Interviewer: What chemical problem does this site pose?

Designer: The target, a glucuronosyltransferase from Meloidogyne enterolobii, presents helices and strands where aromatic side chains lie among charged ones. A nanobody has to cover the greasy patches while satisfying nearby charges and exposed backbone. All structures and binding effects here come from prediction, not laboratory measurement.

Interviewer: These are the sequences, each numbered sequentially along its chain.

Target: MIEHFSVDPNTKFFISHCGQNSLTEAIYAGVPLICIPNMVDQFLNASLVEHLGIGIYVSLVWRDNENKAHRNPNFEVEFINAVAEMFKEGNRYQQAITELRDKILSNYNNGFTAKNVFLQTIKSVVGV

Starting nanobody: QVQLQESGGGLVQPGGSLRLSCTASESISSLYSMGWYRQISGKERELVARIRGKNGITDYSDSVKGRFTITRDNTKNTVYLQMNSLKRGDTAVYYCNAEIIRSGIPIAIWGQGTQVTVSS

Predicted complex (target, then binder):
Amino acid sequence: MIEHFSVDPNTKFFISHCGQNSLTEAIYAGVPLICIPNMVDQFLNASLVEHLGIGIYVSLVWRDNENKAHRNPNFEVEFINAVAEMFKEGNRYQQAITELRDKILSNYNNGFTAKNVFLQTIKSVVGV
Amino acid sequence: QVQLQESGGGLVQPGGSLRLSCTASESISSLYSMGWYRQISGKERELVARIRGKNGITDYSDSVKGRFTITRDNTKNTVYLQMNSLKRGDTAVYYCNAEIIRSGIPIAIWGQGTQVTVSS
């Protein structure tokens, strides 16, 4: 069930860990994300957000070839630049999330459940 | 495994220019980021310039802003670092870096490094 969501029309982006609920809410609101994940599903969602072009993934950690986690020493500069990018006029993130939202909403006319429509639409956009 | 091949280092006078290249063995459109770090003798490896994400966000360290420019050519799987107005303090080993996403997590891949020496 989609929670009630009210968005100031001047909202440019959301900053989130990008859990499933936050991703769903941002897409239906048509508001791009800056994702700062810290849990397994949030990492997967952040990478999806980046791949779809509906937001910017800013990582607190990275992993070396031995799967050892390292603190991202560049987090602050990457975050500042992500915010600056979201304030650019005509940024592609807003366009991309609006297009995704419209595609999801148009698929509701086929009588599928909201969960199935959301997942199938995303799968079709990423080509899986 | 993604491999990175660097070129373009060398010796240059202060005020001079060099262009570094780094070519990935796979399509760079599938990488999360590519860029350059450097290690100045006696110091830790530090970010120089990076281009990341689908829309090509650039990050520069403060010490190189306005002098260095990173660009990405997806058709050649290559990133370039144009280094202008070089200073003696830019002398370092420059490492190409890429990040690949596995299970949502960035994994760092490193090149072998190329020496840049700024000296008169």
């Amino acid at each position: 069930m989609i929670e009630h969501f009210s968005v100031d029309p001047n909202t440019k982006f959301f900053i989130s860990h990008c859990g499933q609920n936050s991703l769903t809410e941002a897409i239906y609101a048509g508001v791009p994300l800056i994702c700062i994940p810290n849990m397994v599903d949030q990492f997967l969602n952040a990478s999806l957000v980046e791949h779809l072009g509906i937001g910017i993934y800013v990582s607190l950690v990275w992993r070396d070839n031995e799967n050892k986690a390292h603190r991202n020493p560049n987090f602050e500069v990457e975050f500042i630049n992500a915010v600056a990018e979201m304030f650019k006029e005509g940024n592609r993130y807003q366009q991309a999330i609006t297009e995704l939202r419209d595609k999801i909403l148009s698929n509701y006319n086929n009588g599928f459940t909201a969960k199935n429509v959301f997942l199938q639409t995303i799968k079709s956009v990423v080509g899986v | 495994q993604v491999q990175l091949q660097e070129s373009g280092g060398g010796l240059v006078q202060p005020g001079g220019s060099l262009r570094l290249s780094c070519t990935a063995s796979e399509s760079i459109s599938s990488l999360y980021s590519m860029g350059w770090y450097r290690q100045i003798s006696g110091k830790e490896r530090e970010l120089v310039a990076r281009i990341r994400g689908k829309n090509g966000i650039t990050d520069y360290s403060d010490s190189v802003k306005g002098r260095f420019t990173i660009t990405r050519d997806n058709t050649k799987n290559t990133v370039y670092l144009q280094m202008n107005s070089l200073k003696r303090g830019d002398t370092a080993v420059y490492y190409c870096n890429a990040e690949i996403i596995r299970s949502g997590i960035p994994i760092a891949i490193w090149g072998q490094g190329t020496q840049v020496t700024v000296s008169s």

The best design so far is our template. What does the first step, K54R in CDR2, do?

Designer: Predicted binding is sharply reduced. The binder's K54 hydrogen-bonds through its backbone to target E50, but with arginine the complex cannot be placed reliably. The charge is conserved, and no dependable contacts remain to explain the loss.

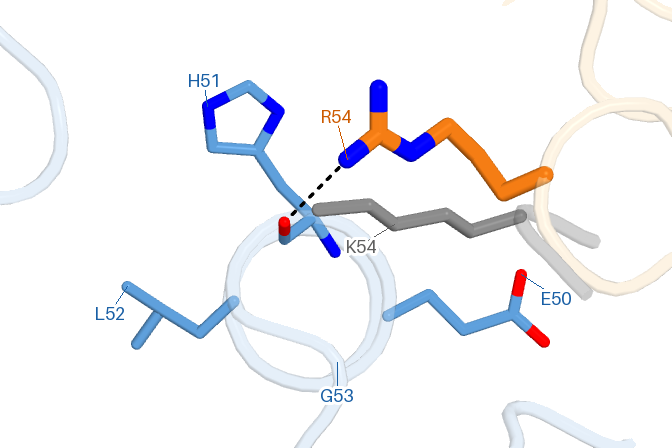
K54R near target E50, H51, L52 and G53, with the old side chain gray, the new one orange and target residues blue. Here and below, any dashes link polar atoms that lie close in one sampled model; a bond that most other predictions lack is treated as absent in the text.

Interviewer: And its neighbor, N55L?

Designer: It is predicted to be harmful. Leucine rests against target R92 and Y93, as asparagine does, but the binder's K54 loses its backbone bond to E50. The loop may shift to accommodate it.

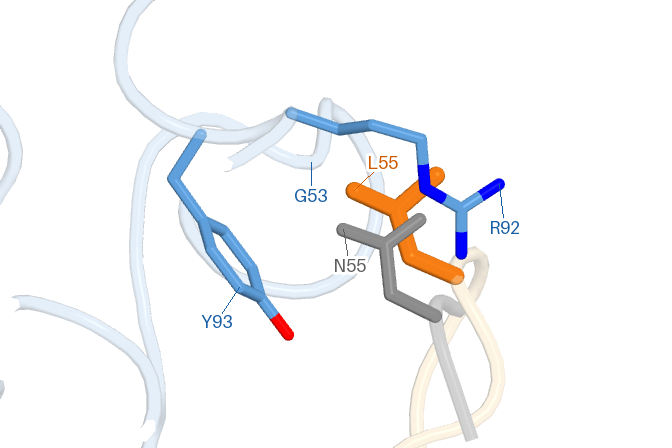
N55L beside target G53, R92 and Y93.

Interviewer: What about I101V in CDR3?

Designer: That is predicted to diminish binding. Isoleucine grazes target S47 and Y57, while the shorter valine reaches only S47. Binder T58 also loses its backbone bond to target N81, so one missing methyl group may alter the wider fit.

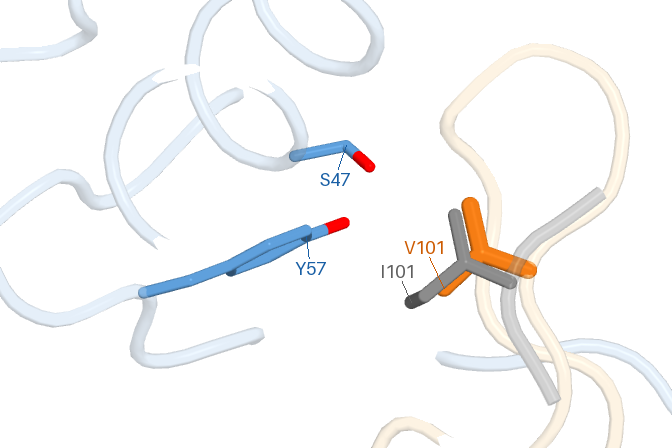
I101V with target S47 and Y57.

Interviewer: Suppose Y32H in CDR1 joins K54R and N55L.

Designer: Predicted binding is improved, and this becomes the template. H32 keeps the tyrosine's contacts with target E50 and Y57, but trades a hydrogen bond to the Y57 backbone for one to E50. Binder R54 now bonds to the backbone of target H51 and L52. Binder L55 lies against target G53, R92 and Y93, with a backbone bond to R92. Two substitutions that are unfavorable alone thus belong to a favorable set, which suggests that these positions depend on one another.

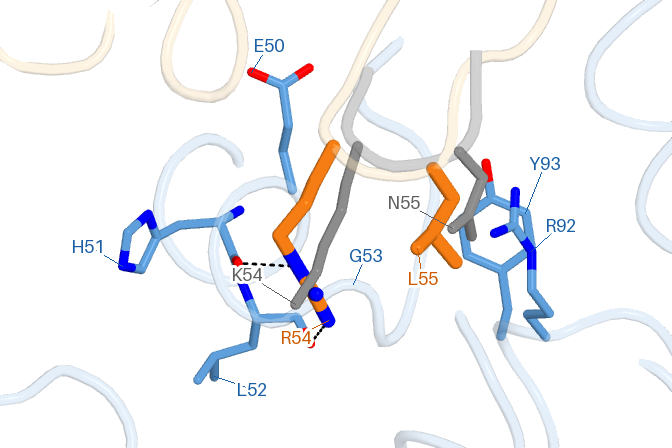
N55L and K54R among target E50, H51, L52, G53, R92 and Y93.

Interviewer: How does I107T in CDR3 fare?

Designer: It is predicted to boost binding and is carried forward. Both side chains lean on target R63, and binder L55 actually loses its backbone bond to R92, so the contacts don't explain the gain. A smaller, more polar residue may suit this charged neighborhood.

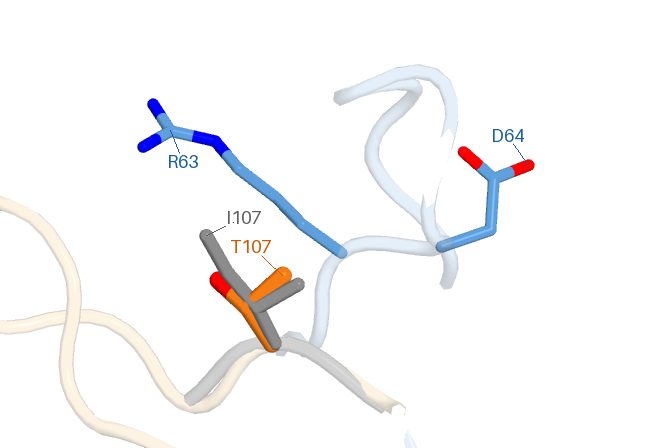
I107T next to target R63 and D64.

Interviewer: Next come R50N in CDR2, with E99Q and S103N in CDR3.

Designer: The set is predicted to be helpful, so all three enter the template. Binder R50 gives up a salt bridge with target E78, which asparagine only brushes. Q99 settles against target W62, where glutamate makes scant contact, perhaps because a neutral amide is easier to bury. N103 stays at the fringe of target F43 and L44. No single substitution can take the credit, but the salt bridge appears dispensable in this company.

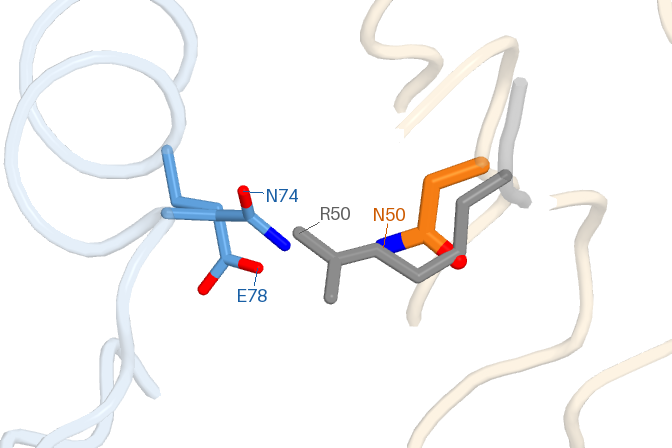
R50N with target N74 and E78.

Interviewer: What of R54D in CDR2, plus G104R and T107Y in CDR3?

Designer: Predicted binding is reduced. D54 bonds to target H51 in place of arginine's bond to the L52 backbone. R104 gains a salt bridge with target D41 and contact with L44, but loses glycine's backbone bond to Y57. Y107 still meets target R63. Binder H32 and L55 also shed contacts, so the gains around CDR3 may come at the expense of the other loops.

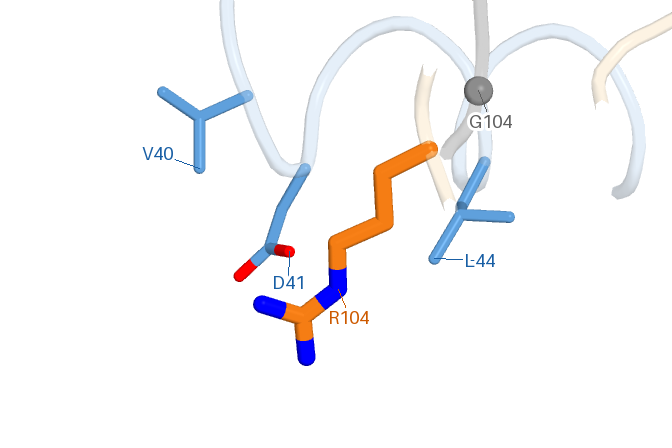
G104R near target V40, D41 and L44, with the old binder laid onto the new pose.

Interviewer: And Q99Y, in CDR3?

Designer: It is predicted to be harmless, and the template keeps glutamine. Either side chain sits against target W62, while binder L55 slips off target G53 in the variant. An aromatic partner for the tryptophan seems to offer no net advantage.

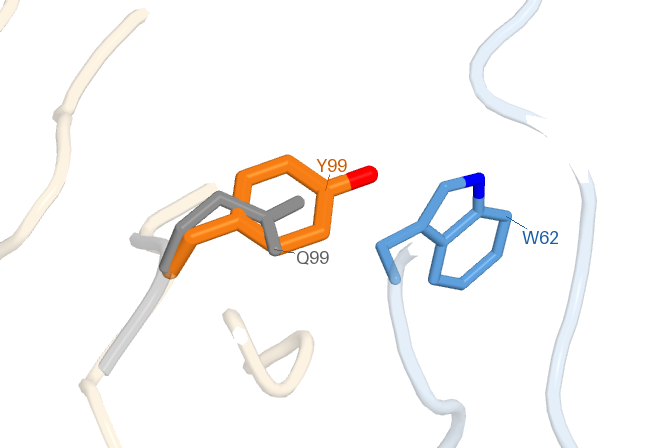
Q99Y beside target W62.

Interviewer: Take G53K and I57E in CDR2, with I101H in CDR3.

Designer: Together they are predicted to diminish binding severely, leaving no trustworthy arrangement of the complex. In the template, binder G53 skims target E50, I57 rests on target N81 and E85, and I101 covers target S47 and Y57. Glutamate beside E85 could be repelled, and lysine could crowd the loop, but the causes can't be separated.

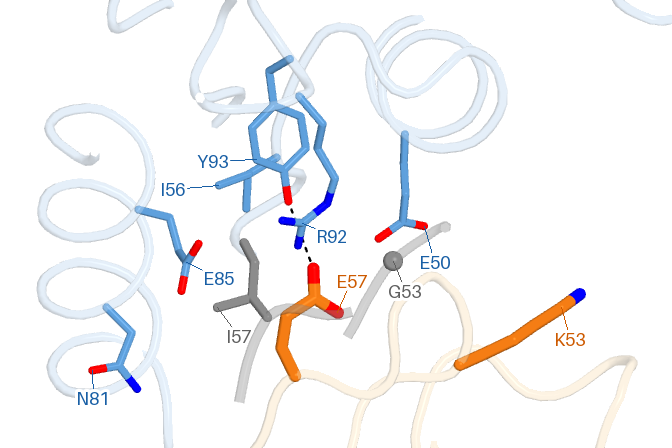
I57E and G53K amid target E50, I56, N81, E85, R92 and Y93.

Interviewer: What happens with P106N in CDR3?

Designer: It is predicted to be very harmful. Proline nestles against target Y57 and S59 and makes a backbone-to-backbone bond with R63. Asparagine keeps that bond, hydrogen-bonds to S59 and touches W62, but leaves Y57. The ring probably matters both as a nonpolar surface against the tyrosine and as a brace for the loop.

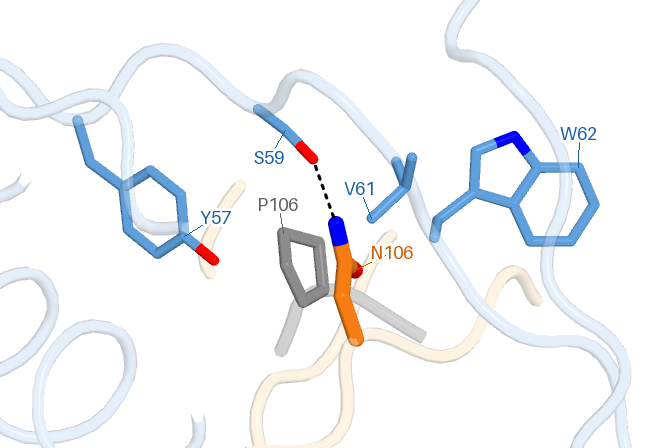
P106N with target Y57, S59, V61 and W62.

Interviewer: How about I57Q and D59T in CDR2, with G104I in CDR3?

Designer: Predicted binding is greatly reduced, and no credible pose emerges. The template's I57 contacts target N81 and E85, its D59 hydrogen-bonds to N81, and its G104 bonds to target Y57 through the backbone. Removing D59 should relieve a like-charge encounter with target E78, but any such benefit is hidden in this combination.

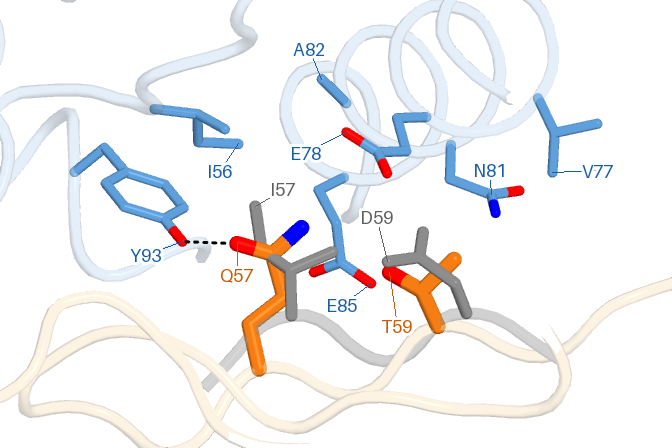
I57Q and D59T near target I56, V77, E78, N81, A82, E85 and Y93.

Interviewer: And G53A alone, in CDR2?

Designer: This substitution is predicted to diminish binding. Glycine has only a glancing contact with target E50, and alanine has no steady contact at all. Its neighbors rearrange, with binder R54 losing its bond to target L52, and L55 leaving target G53 for E50 and I56. Glycine likely permits a backbone shape that positions both.

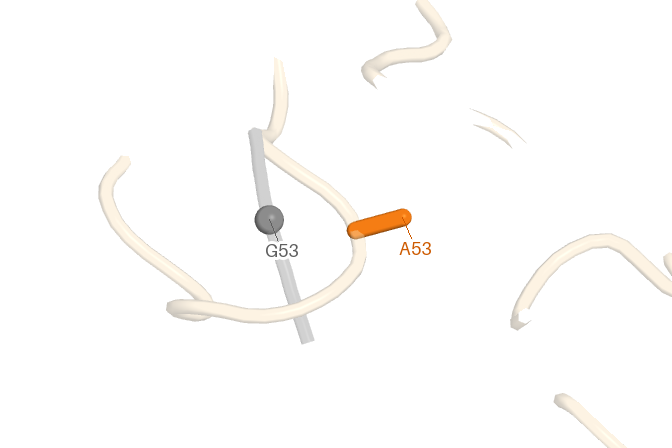
G53A with the old binder laid onto the new pose and no target residue close enough to draw.

Interviewer: What follows from I57L in CDR2, with I105V and P106S in CDR3?

Designer: Predicted binding is heavily reduced. L57 keeps target E85 but swaps N81 for I56. V105 loses isoleucine's contact with target F43 and scarcely reaches R63. S106 retains the backbone bond to R63 without proline's contacts with target Y57 and S59, and binder G104 loses its bond to Y57. CDR3 seems to loosen, consistent with P106N, though the blame may be shared.

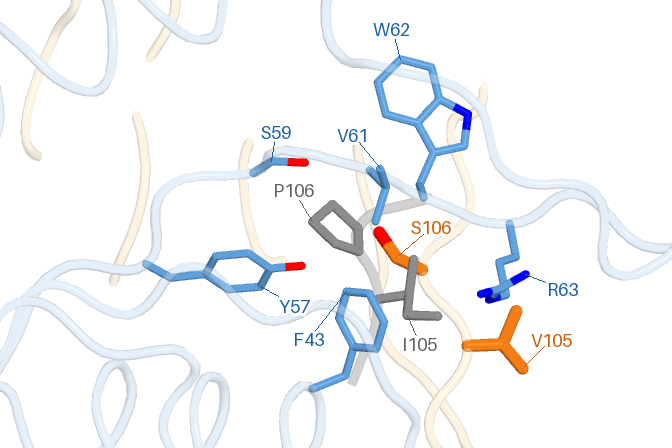
P106S and I105V with target F43, Y57, S59, V61, W62 and R63.

Interviewer: Consider L55M and T58R in CDR2, with G104L in CDR3.

Designer: They are predicted to be harmful. M55 preserves leucine's contacts, and R58, like threonine, hardly meets target N81. L104 keeps the backbone bond to target Y57 and adds contact with F43 and L44, while binder R102 and N103 gain backbone bonds to target R63. The interface looks richer, so the contacts don't account for the result.

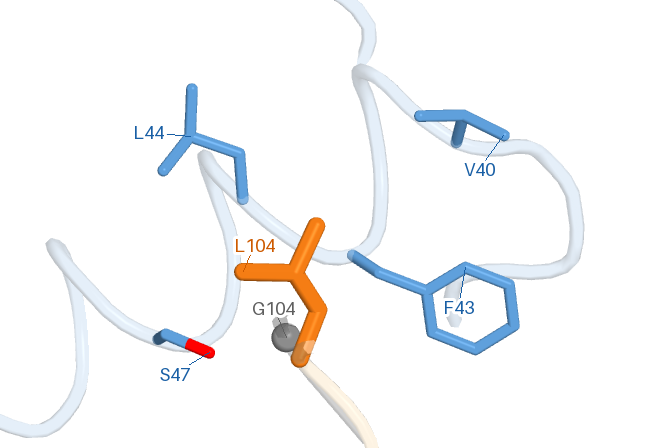
G104L beside target V40, F43, L44 and S47.

Interviewer: What does T107N do in CDR3?

Designer: Predicted binding is essentially unchanged, so threonine stays. Asparagine exchanges firm contact with target R63 for light touches on R63, D64 and N67. Close packing here seems optional.

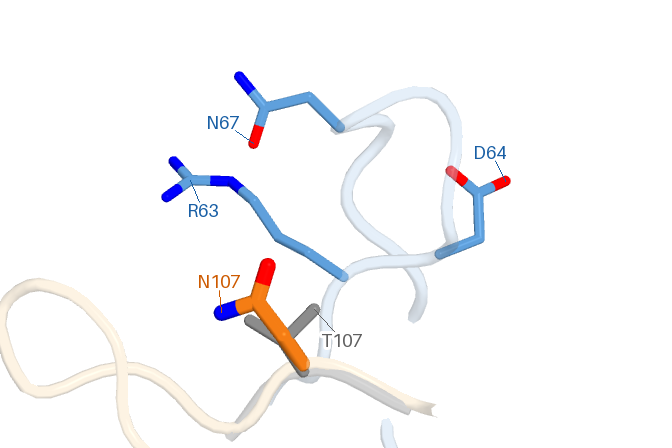
T107N near target R63, D64 and N67.

Interviewer: And T107S?

Designer: It is predicted to be harmless, and the template stands. Without threonine's methyl group, serine only grazes target R63. Three modestly sized polar residues fare alike, suggesting that their general character matters more than a particular contact.

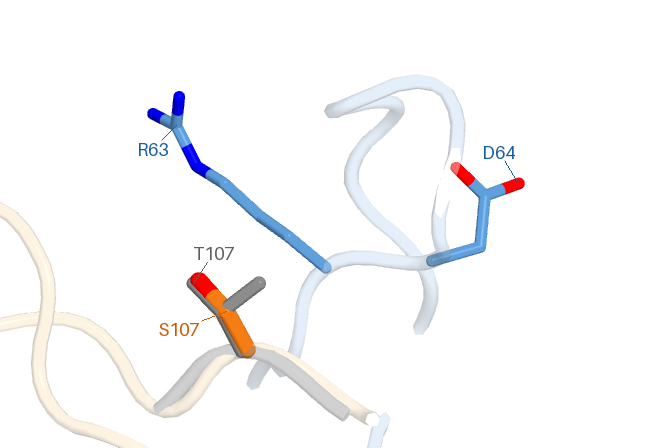
T107S with target R63 and D64.

Interviewer: What about I57T in CDR2, with N103A and G104D in CDR3?

Designer: The combination is predicted to diminish binding. T57 trades contact with target N81 and E85 for a hydrogen bond to Y93, and A103 remains peripheral. D104 keeps the backbone bond to target Y57, meets F43 and forms a salt bridge with R63. However, binder I101 leaves target S47 and P106 leaves Y57, so the new polar bonds may not repay the lost packing.

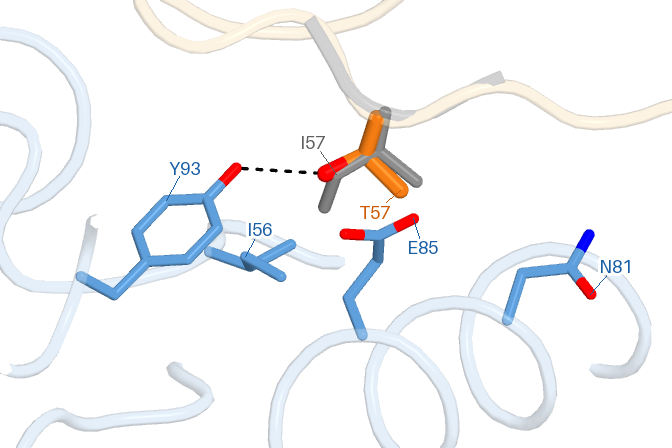
I57T among target I56, N81, E85 and Y93.

Interviewer: And H32Y, restoring the CDR1 tyrosine?

Designer: Predicted binding is about the same, and histidine is retained. Tyrosine gives up target E50 but stays against Y57, touches S59 and E78, and hydrogen-bonds to E78 and the S59 backbone. Binder R54 picks up a backbone bond to E50, perhaps compensating. In this template, histidine appears not to be essential.

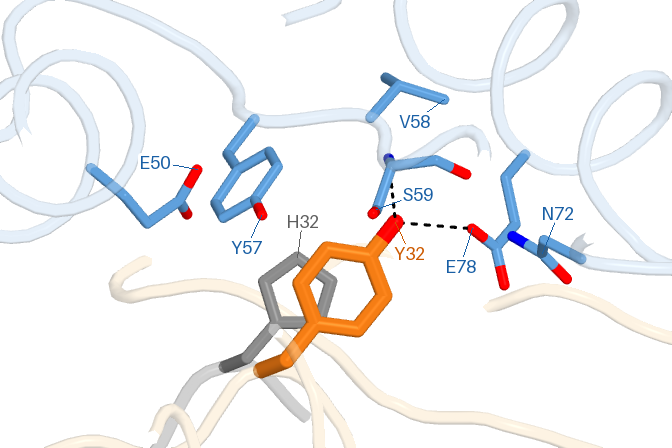
H32Y with target E50, Y57, V58, S59, N72 and E78.

Interviewer: Which design is best overall?

Designer: The one carrying Y32H, R50N, K54R, N55L, E99Q, S103N and I107T. Its predicted binding is greatly improved over the start, and its interface is modelled with confidence.

Final nanobody: QVQLQESGGGLVQPGGSLRLSCTASESISSLHSMGWYRQISGKERELVANIRGRLGITDYSDSVKGRFTITRDNTKNTVYLQMNSLKRGDTAVYYCNAQIIRNGIPTAIWGQGTQVTVSS

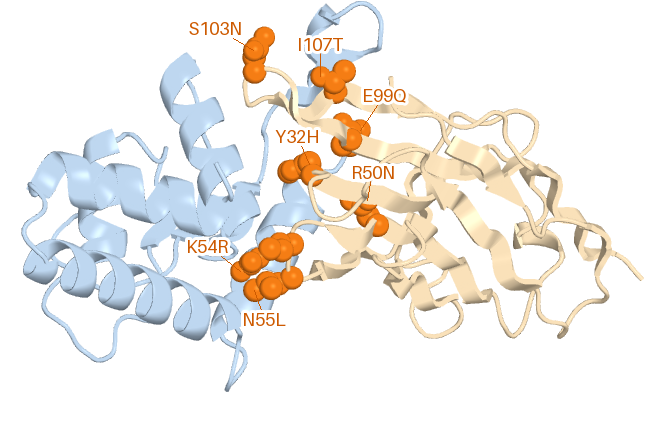
The final complex, with the target pale blue, the binder pale orange and side chains that differ from the start as orange spheres.

Interviewer: So what does this target want from a binder?

Designer: The predictions favor a CDR3 that lies closely along target Y57 and R63. Binder G104, P106 and A108 supply backbone bonds, while I101, I105 and the P106 ring cover target Y57 and F43. Position 107 does best with a small polar side chain, and 99 accepts glutamine or tyrosine against target W62.

In CDR2, they favor glycine at 53, with R54 reaching the target backbone and L55 against target R92 and Y93, though that pair pays off only as part of a set. Binder R52 and D59 hold target E78 and N81, framework Y37 and L47 meet target N74, and CDR1 position 32 takes histidine or tyrosine.

The clearest things to avoid are replacing binder P106, shortening I101 and adding a side chain at G53. Binder I57 and G104 are also worth keeping, although they change only in combinations. An extra salt bridge or hydrogen bond is no assurance of better predicted binding, especially when existing packing is lost.